Mutations in a nanobody designed against halobacterial HPr

Target, the phosphocarrier protein HPr from Halobacteria: MERIVEVVPDAGLHARPASQLVQAANRFDSEITVGRAGGGDAVGANSMLAVTGLSIEHGESVRITADGDDAEAALDELEALLTTPVEDEEEDSE

Starting nanobody: DVQLQASGGGSVQAGGSLRLSCVASQNLGYDWVLGWYRQVPGSQRERVALIRDDHTVYAGSVEGRFTISRDNAKNSIYLQMNNLKPEDSAVYYCRALYGSEYWGQGTQVTVSS

Structure prediction before any mutation:
Amino acid sequence: MERIVEVVPDAGLHARPASQLVQAANRFDSEITVGRAGGGDAVGANSMLAVTGLSIEHGESVRITADGDDAEAALDELEALLTTPVEDEEEDSE
Amino acid sequence: DVQLQASGGGSVQAGGSLRLSCVASQNLGYDWVLGWYRQVPGSQRERVALIRDDHTVYAGSVEGRFTISRDNAKNSIYLQMNNLKPEDSAVYYCRALYGSEYWGQGTQVTVSS
């Protein structure tokens, strides 16, 4: 099961947004991956190093995959998380 | 284990308003994903609105007409539905999600022309 999500937090998949994604993914039993929507490598959503290594920025779209009994719930939570602005990330990145 | 009790459904004429309520058996943190879904018989469940923290997301068909909100002091989630249309008729379910998902039993909304 997969979903395409636009990354809304200004920091992209770095710092607090990436940490929140990893923590949320770890609450589910499904195998969860994240990758750039245009293709390329997907990584396990349970690794902070792997997620930040994607270098996904604000406004880019990601493909999230989940495989397991709780896959739909996992995608719903991760989508909501990635589309929620995070105030602590407004450090200037431009 | 979280129990959700949905209420506030009913019959209303097109253009009318209803407010759905959903009471949780425990306090839900701001990082819980709370939402309302609806289902017409024979169709897949449709996401209507979500709230996480103070950020809300709506289905395009209800944006501008529906408002999701929460009252943490009352462990409650609300859906204010204004300018109702016959196509809004469905069973509405609340859901709370934080690694596990919990559903209310549903409340019927019927909008007549």

The starting design sat on a largely acidic face of HPr, centred on the helix running through target A73, D76, E77, E79, A80 and L81. Target R27 and F28 lay to one side, and T83, T84 and P85 followed at the helix's end. Residues are numbered sequentially along each chain, without an antibody numbering scheme. All structures and outcomes here were predicted by computer, and none was measured. Each candidate was compared with the baseline, the best design up to that point.

The first candidate was R95K+G99L, in the binder's CDR3. R95 had formed a salt bridge with target D76, and the backbone of G99 had hydrogen-bonded to target E77. The candidate ranked far worse and could not be placed reliably on HPr. Lysine keeps the positive charge, so crowding by leucine in place of glycine was the likelier cause, although the mutations were not separated.

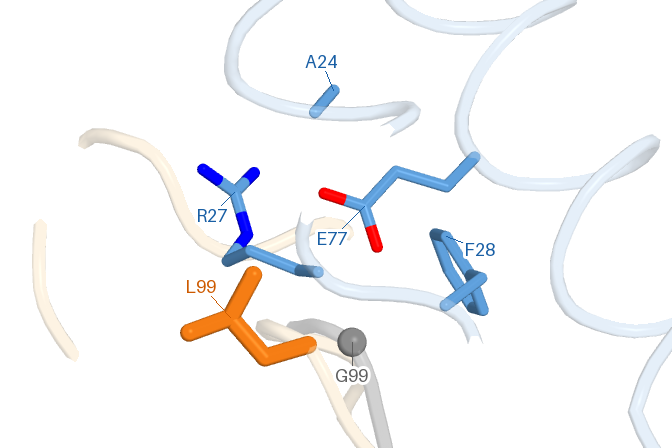
G99L laid onto the baseline pose near target A24, R27, F28 and E77, with the old side chain gray, the new one orange and target residues blue. These views use one predicted model apiece and draw its polar contacts as dashes; the text counts only contacts that most of the models share.

L97I changed a CDR3 leucine that had rested against target F28, A73, D76 and E77. Predicted affinity was lower. Isoleucine still reached F28 and A73 but no longer D76 or E77, and binder Y98 lost its hydrogen bond to target R27. Branching nearer the backbone probably fitted this patch less well.

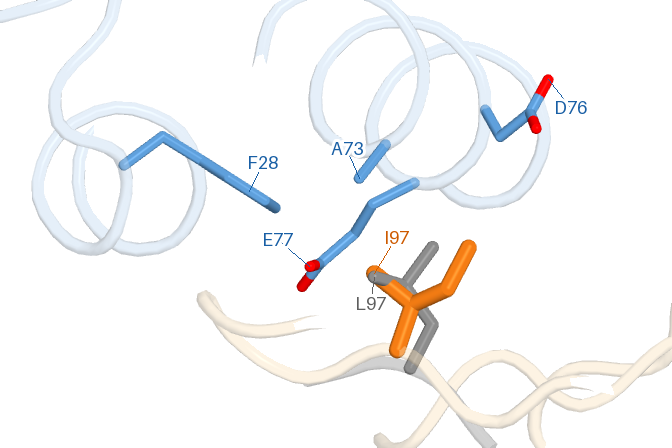
L97I with target F28, A73, D76 and E77.

R95K+Y98R altered the arginine paired with target D76 and the CDR3 tyrosine that lay against target R27 and hydrogen-bonded to it. This candidate ranked better and became the baseline. K95 kept the salt bridge, while R98 packed against R27 despite their like charges. Added positive charge may have suited the acidic surroundings, but the contacts did not explain the gain, and neither mutation could be credited alone.

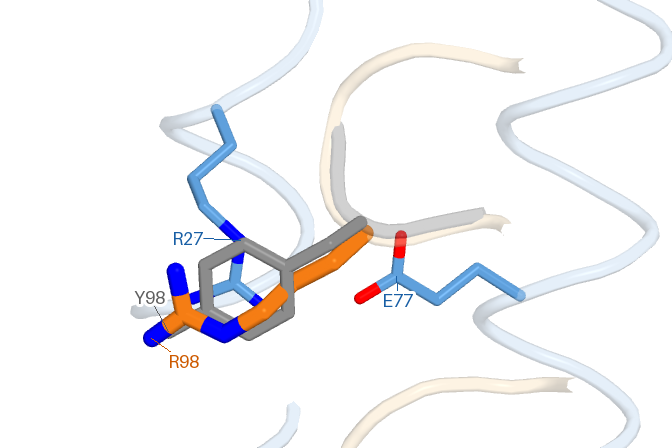
Y98R with target R27 and E77.

In R52T+R98D, the binder gave up the CDR2 arginine that covered target A80 and L81 and the CDR3 arginine beside target R27. It was expected to be a much weaker binder, and no dependable binding mode emerged. Aspartate might have paired with R27, but shortening both side chains and adding acid near an acidic surface probably cost more.

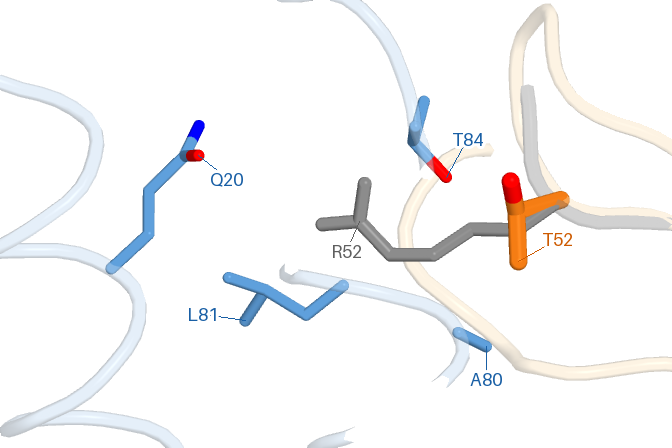
R52T laid onto the baseline pose near target Q20, A80, L81 and T84.

L97P+G99D replaced the leucine on the target's F28 and A73 patch and the glycine bonded to target E77. Predicted affinity fell sharply, and the nanobody's position became uncertain. Proline may have distorted CDR3, and aspartate may have been repelled by E77.

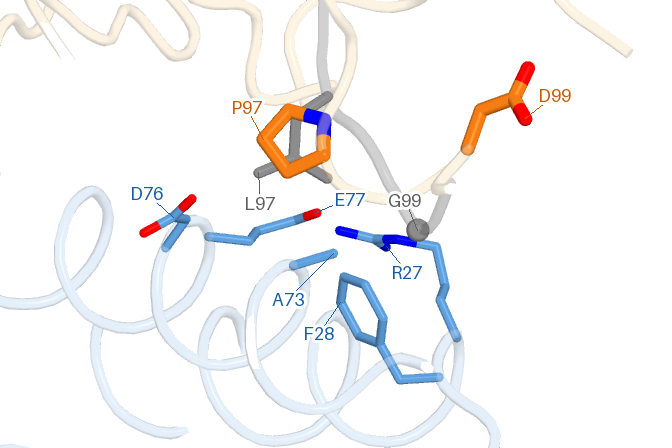
L97P+G99D with target R27, F28, A73, D76 and E77.

L97R+G99Y changed the same two binder residues, the packing leucine and the glycine at target E77. The result ranked far worse, again without a trustworthy complex. Arginine would put a charge on a partly nonpolar patch, and tyrosine would need room that glycine did not, so either could have been responsible.

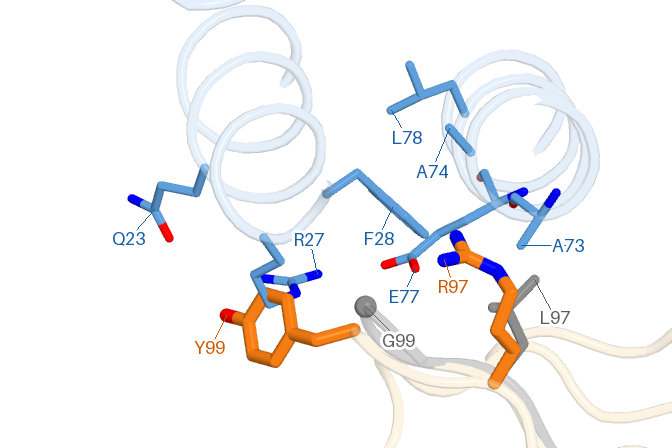
L97R+G99Y laid onto the baseline pose near target Q23, R27, F28, A73, A74, E77 and L78.

L97V+E101S paired another change to that leucine with one at CDR3 E101, which had touched target A73 and sat near the like-charged D76. A much weaker binder was predicted, with no settled placement. Any relief of repulsion was apparently insufficient, perhaps because both shorter side chains gave up packing around A73.

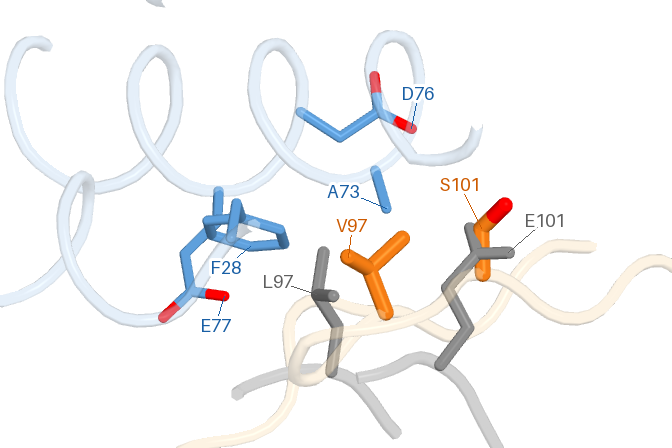
L97V+E101S with target F28, A73, D76 and E77.

R52P+K95R changed the arginine over target A80 and L81 and the lysine salt-bridged to target D76. The candidate ranked far worse and its docking was unreliable. Since R95 had worked with D76 in the starting design, suspicion fell mainly on proline, which removes a long side chain and constrains the CDR2 backbone.

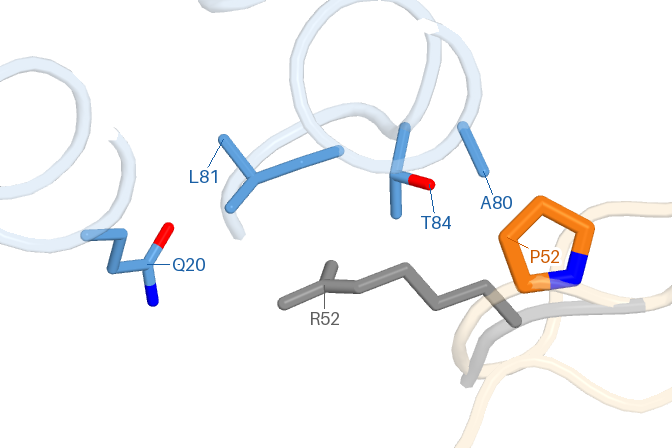
R52P laid onto the baseline pose near target Q20, A80, L81 and T84.

Y30N changed a CDR1 tyrosine that had no consistent contact with HPr. Predicted affinity was lower. The asparagine made no lasting contact either, so the interface offered no explanation.

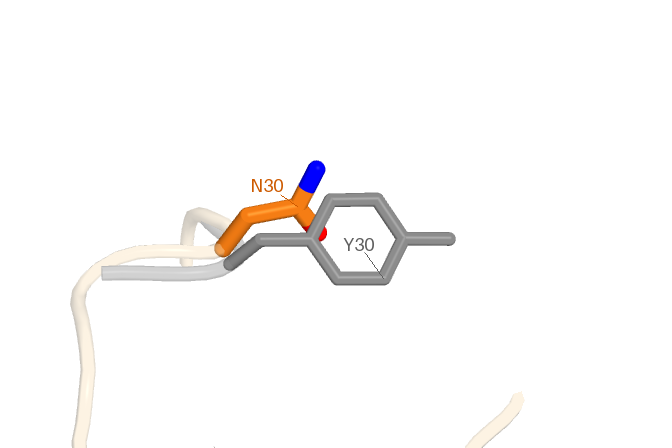
Y30N, with no target residue close enough to be drawn.

D53Y replaced a CDR2 aspartate lying near the like-charged target E87. This candidate was expected to be a far weaker binder. The tyrosine found no stable partner, although binder R52 gained a hydrogen bond to target T84. With a repulsion gone and a bond added, the contacts did not account for the loss.

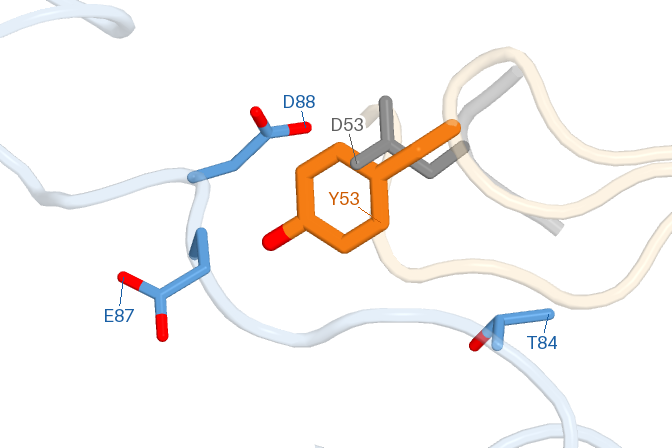
D53Y with target T84, E87 and D88.

R98W+S100K changed the arginine against target R27 and a CDR3 serine that only grazed target F28. It ranked worse. W98 still packed against R27 and K100 only brushed F28, while binder H55 lost its hydrogen bond to the backbone of target T83. That distant loss suggested a small shift of the whole nanobody.

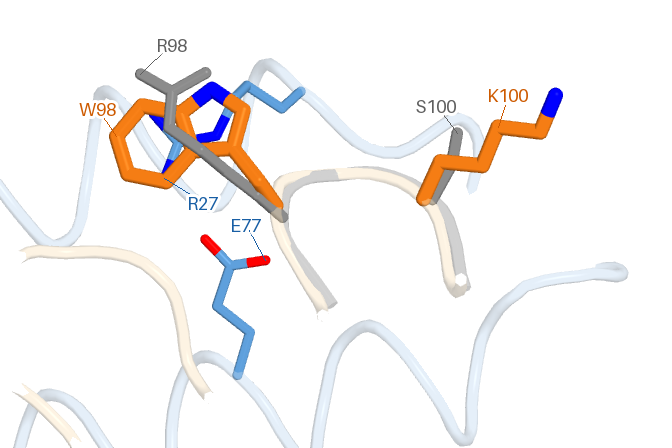
R98W+S100K with target R27 and E77.

H55R tested the CDR2 histidine that bonded to the backbone of target T83 and lay against T84 and P85. Predicted affinity was much lower. Arginine retained the packing but not the hydrogen bond, which suggested that the compact ring's geometry mattered more here than positive charge.

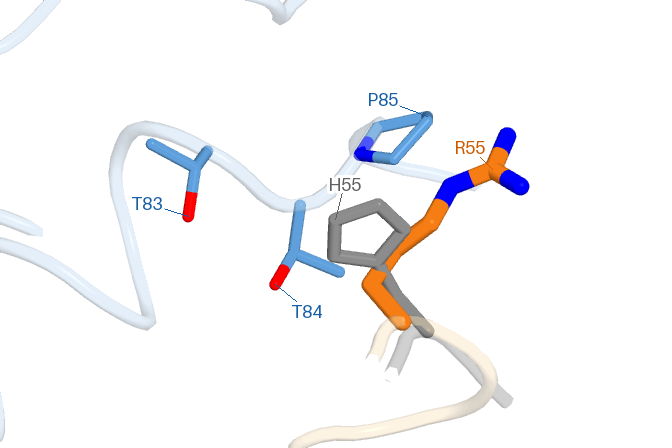
H55R with target T83, T84 and P85.

R52G+R98L again replaced the binder arginines at target A80 and L81 and at target R27. The pair ranked far worse, leaving no credible docked structure. Lost packing at position 52 and reduced positive charge were both plausible causes.

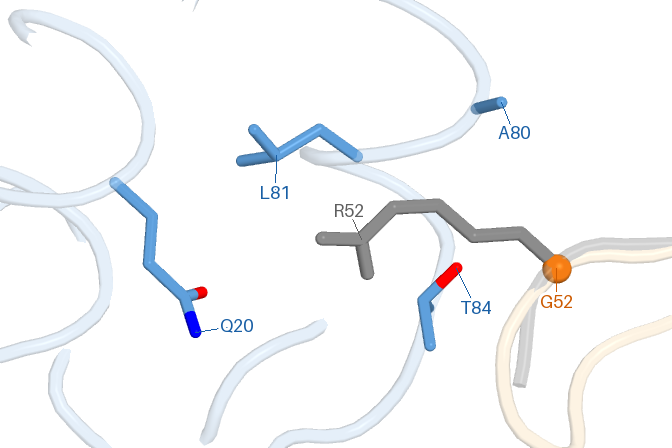
R52G laid onto the baseline pose near target Q20, A80, L81 and T84.

V57I lengthened a CDR2 valine that had made no persistent contact with the target. The candidate was expected to be a much stronger binder and became the baseline. I57 packed against target E79 and A80, binder Y37 regained the hydrogen bond to target D76 seen in the starting design, and binder E101 no longer sat close to D76. The extra carbon probably filled a gap and seated the nanobody better on the helix.

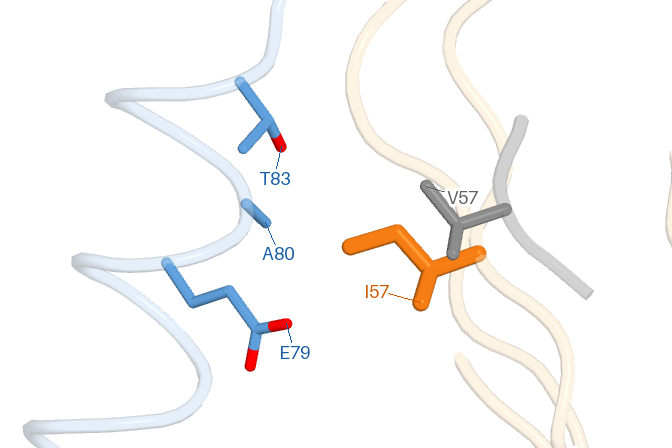
V57I with target E79, A80 and T83.

Y30N+D53Y combined two earlier mutations on this baseline, where binder Y30 had no regular partner and D53 only skimmed target T84. It ranked better, and both mutations were carried forward. N30 hydrogen-bonded to target D92, and Y53 packed against target T84, D88, E89 and D92. Binder R52 gained a hydrogen bond to T84 and a salt bridge with E89, though binder D54 now lay near the like-charged target E91. Each mutation had ranked worse alone, so engaging the target's acidic tail may have required both together, the presence of I57, or all three.

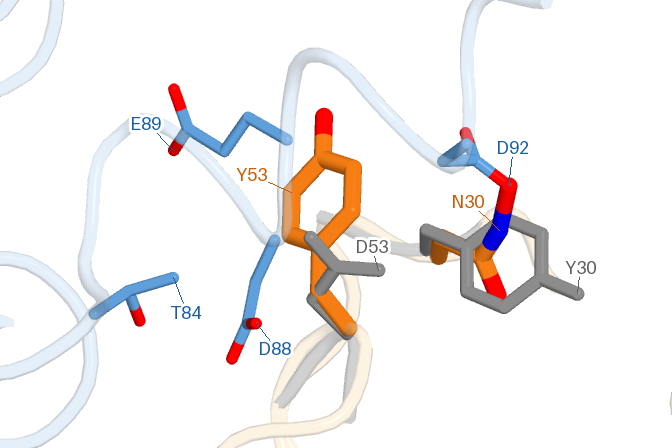
D53Y+Y30N with target T84, D88, E89 and D92.

Y53K+I57V changed the tyrosine lying along the target's tail and the isoleucine on target E79 and A80. Predicted affinity dropped steeply. K53 only glanced off target Q20 and T84, and V57 off T83. Binder R52 lost its links to T84 and E89, and binder E101 was again near target D76. Lysine's favorable charge apparently could not make up for the packing lost at both positions.

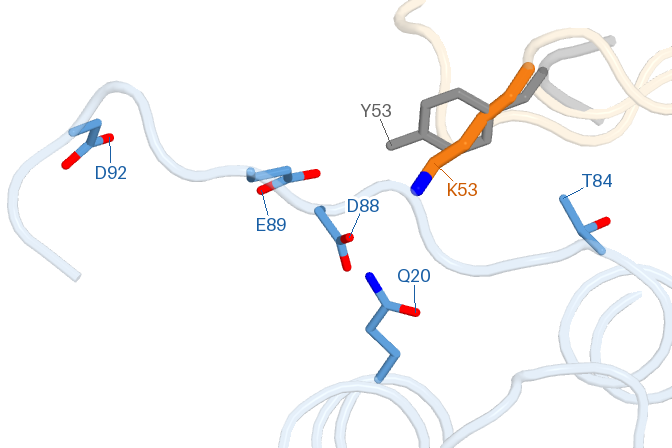
Y53K with target Q20, T84, D88, E89 and D92.

D54E+R98G lengthened a CDR2 aspartate near target D88 and E91 and removed the side chain resting on target R27. The candidate ranked far worse and had no reliable placement. Glutamate kept the unfavorable charge, while glycine gave up packing and may have loosened CDR3; their effects could not be separated.

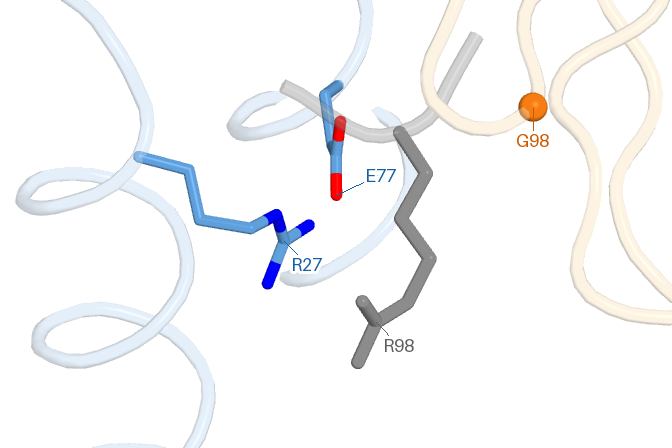
R98G with target R27 and E77.

The best design overall carried Y30N+D53Y+V57I+R95K+Y98R. It ranked far better than the starting design, and its interface was predicted with confidence.

Final nanobody: DVQLQASGGGSVQAGGSLRLSCVASQNLGNDWVLGWYRQVPGSQRERVALIRYDHTIYAGSVEGRFTISRDNAKNSIYLQMNNLKPEDSAVYYCKALRGSEYWGQGTQVTVSS

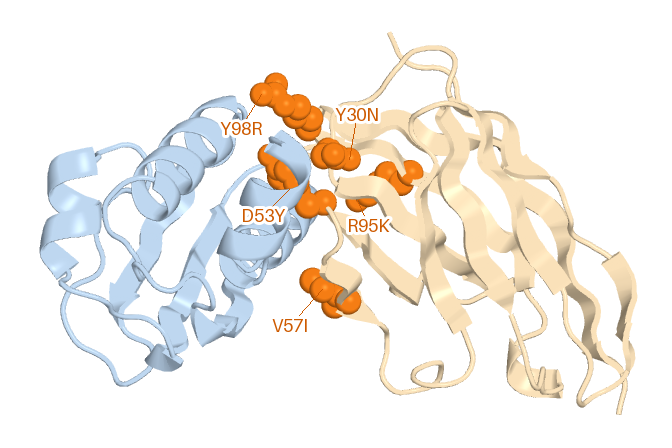
The whole final complex, with the target pale blue, the binder pale orange and side chains that differ from the start as orange spheres.

The predictions favored a binder that combined close packing with well-placed partners for HPr's acidic residues. On the central helix, this meant a basic residue at binder position 95 for target D76, leucine at 97 for the F28 and A73 patch, glycine at 99 beside E77, and isoleucine at 57 against E79 and A80, the clearest single gain. Binder V33, Y37 and R47 also contacted this helix but were never varied. Beyond it, the preferred side chains were histidine at 55 for the backbone of target T83, arginine at 52 reaching from A80 and L81 to E89, and a large residue at 98 against R27, with arginine in the best design. N30 and Y53 engaged the acidic tail, but were favored only together and alongside I57.

The predictions argued against replacing binder L97 or H55. They also disfavored side chains at 99, small residues at 52, and glycine, aspartate or leucine at 98, although these were seen only in paired mutations. Positive charge alone was no dependable route to higher predicted affinity on this acidic target, particularly where it displaced packing or a hydrogen bond.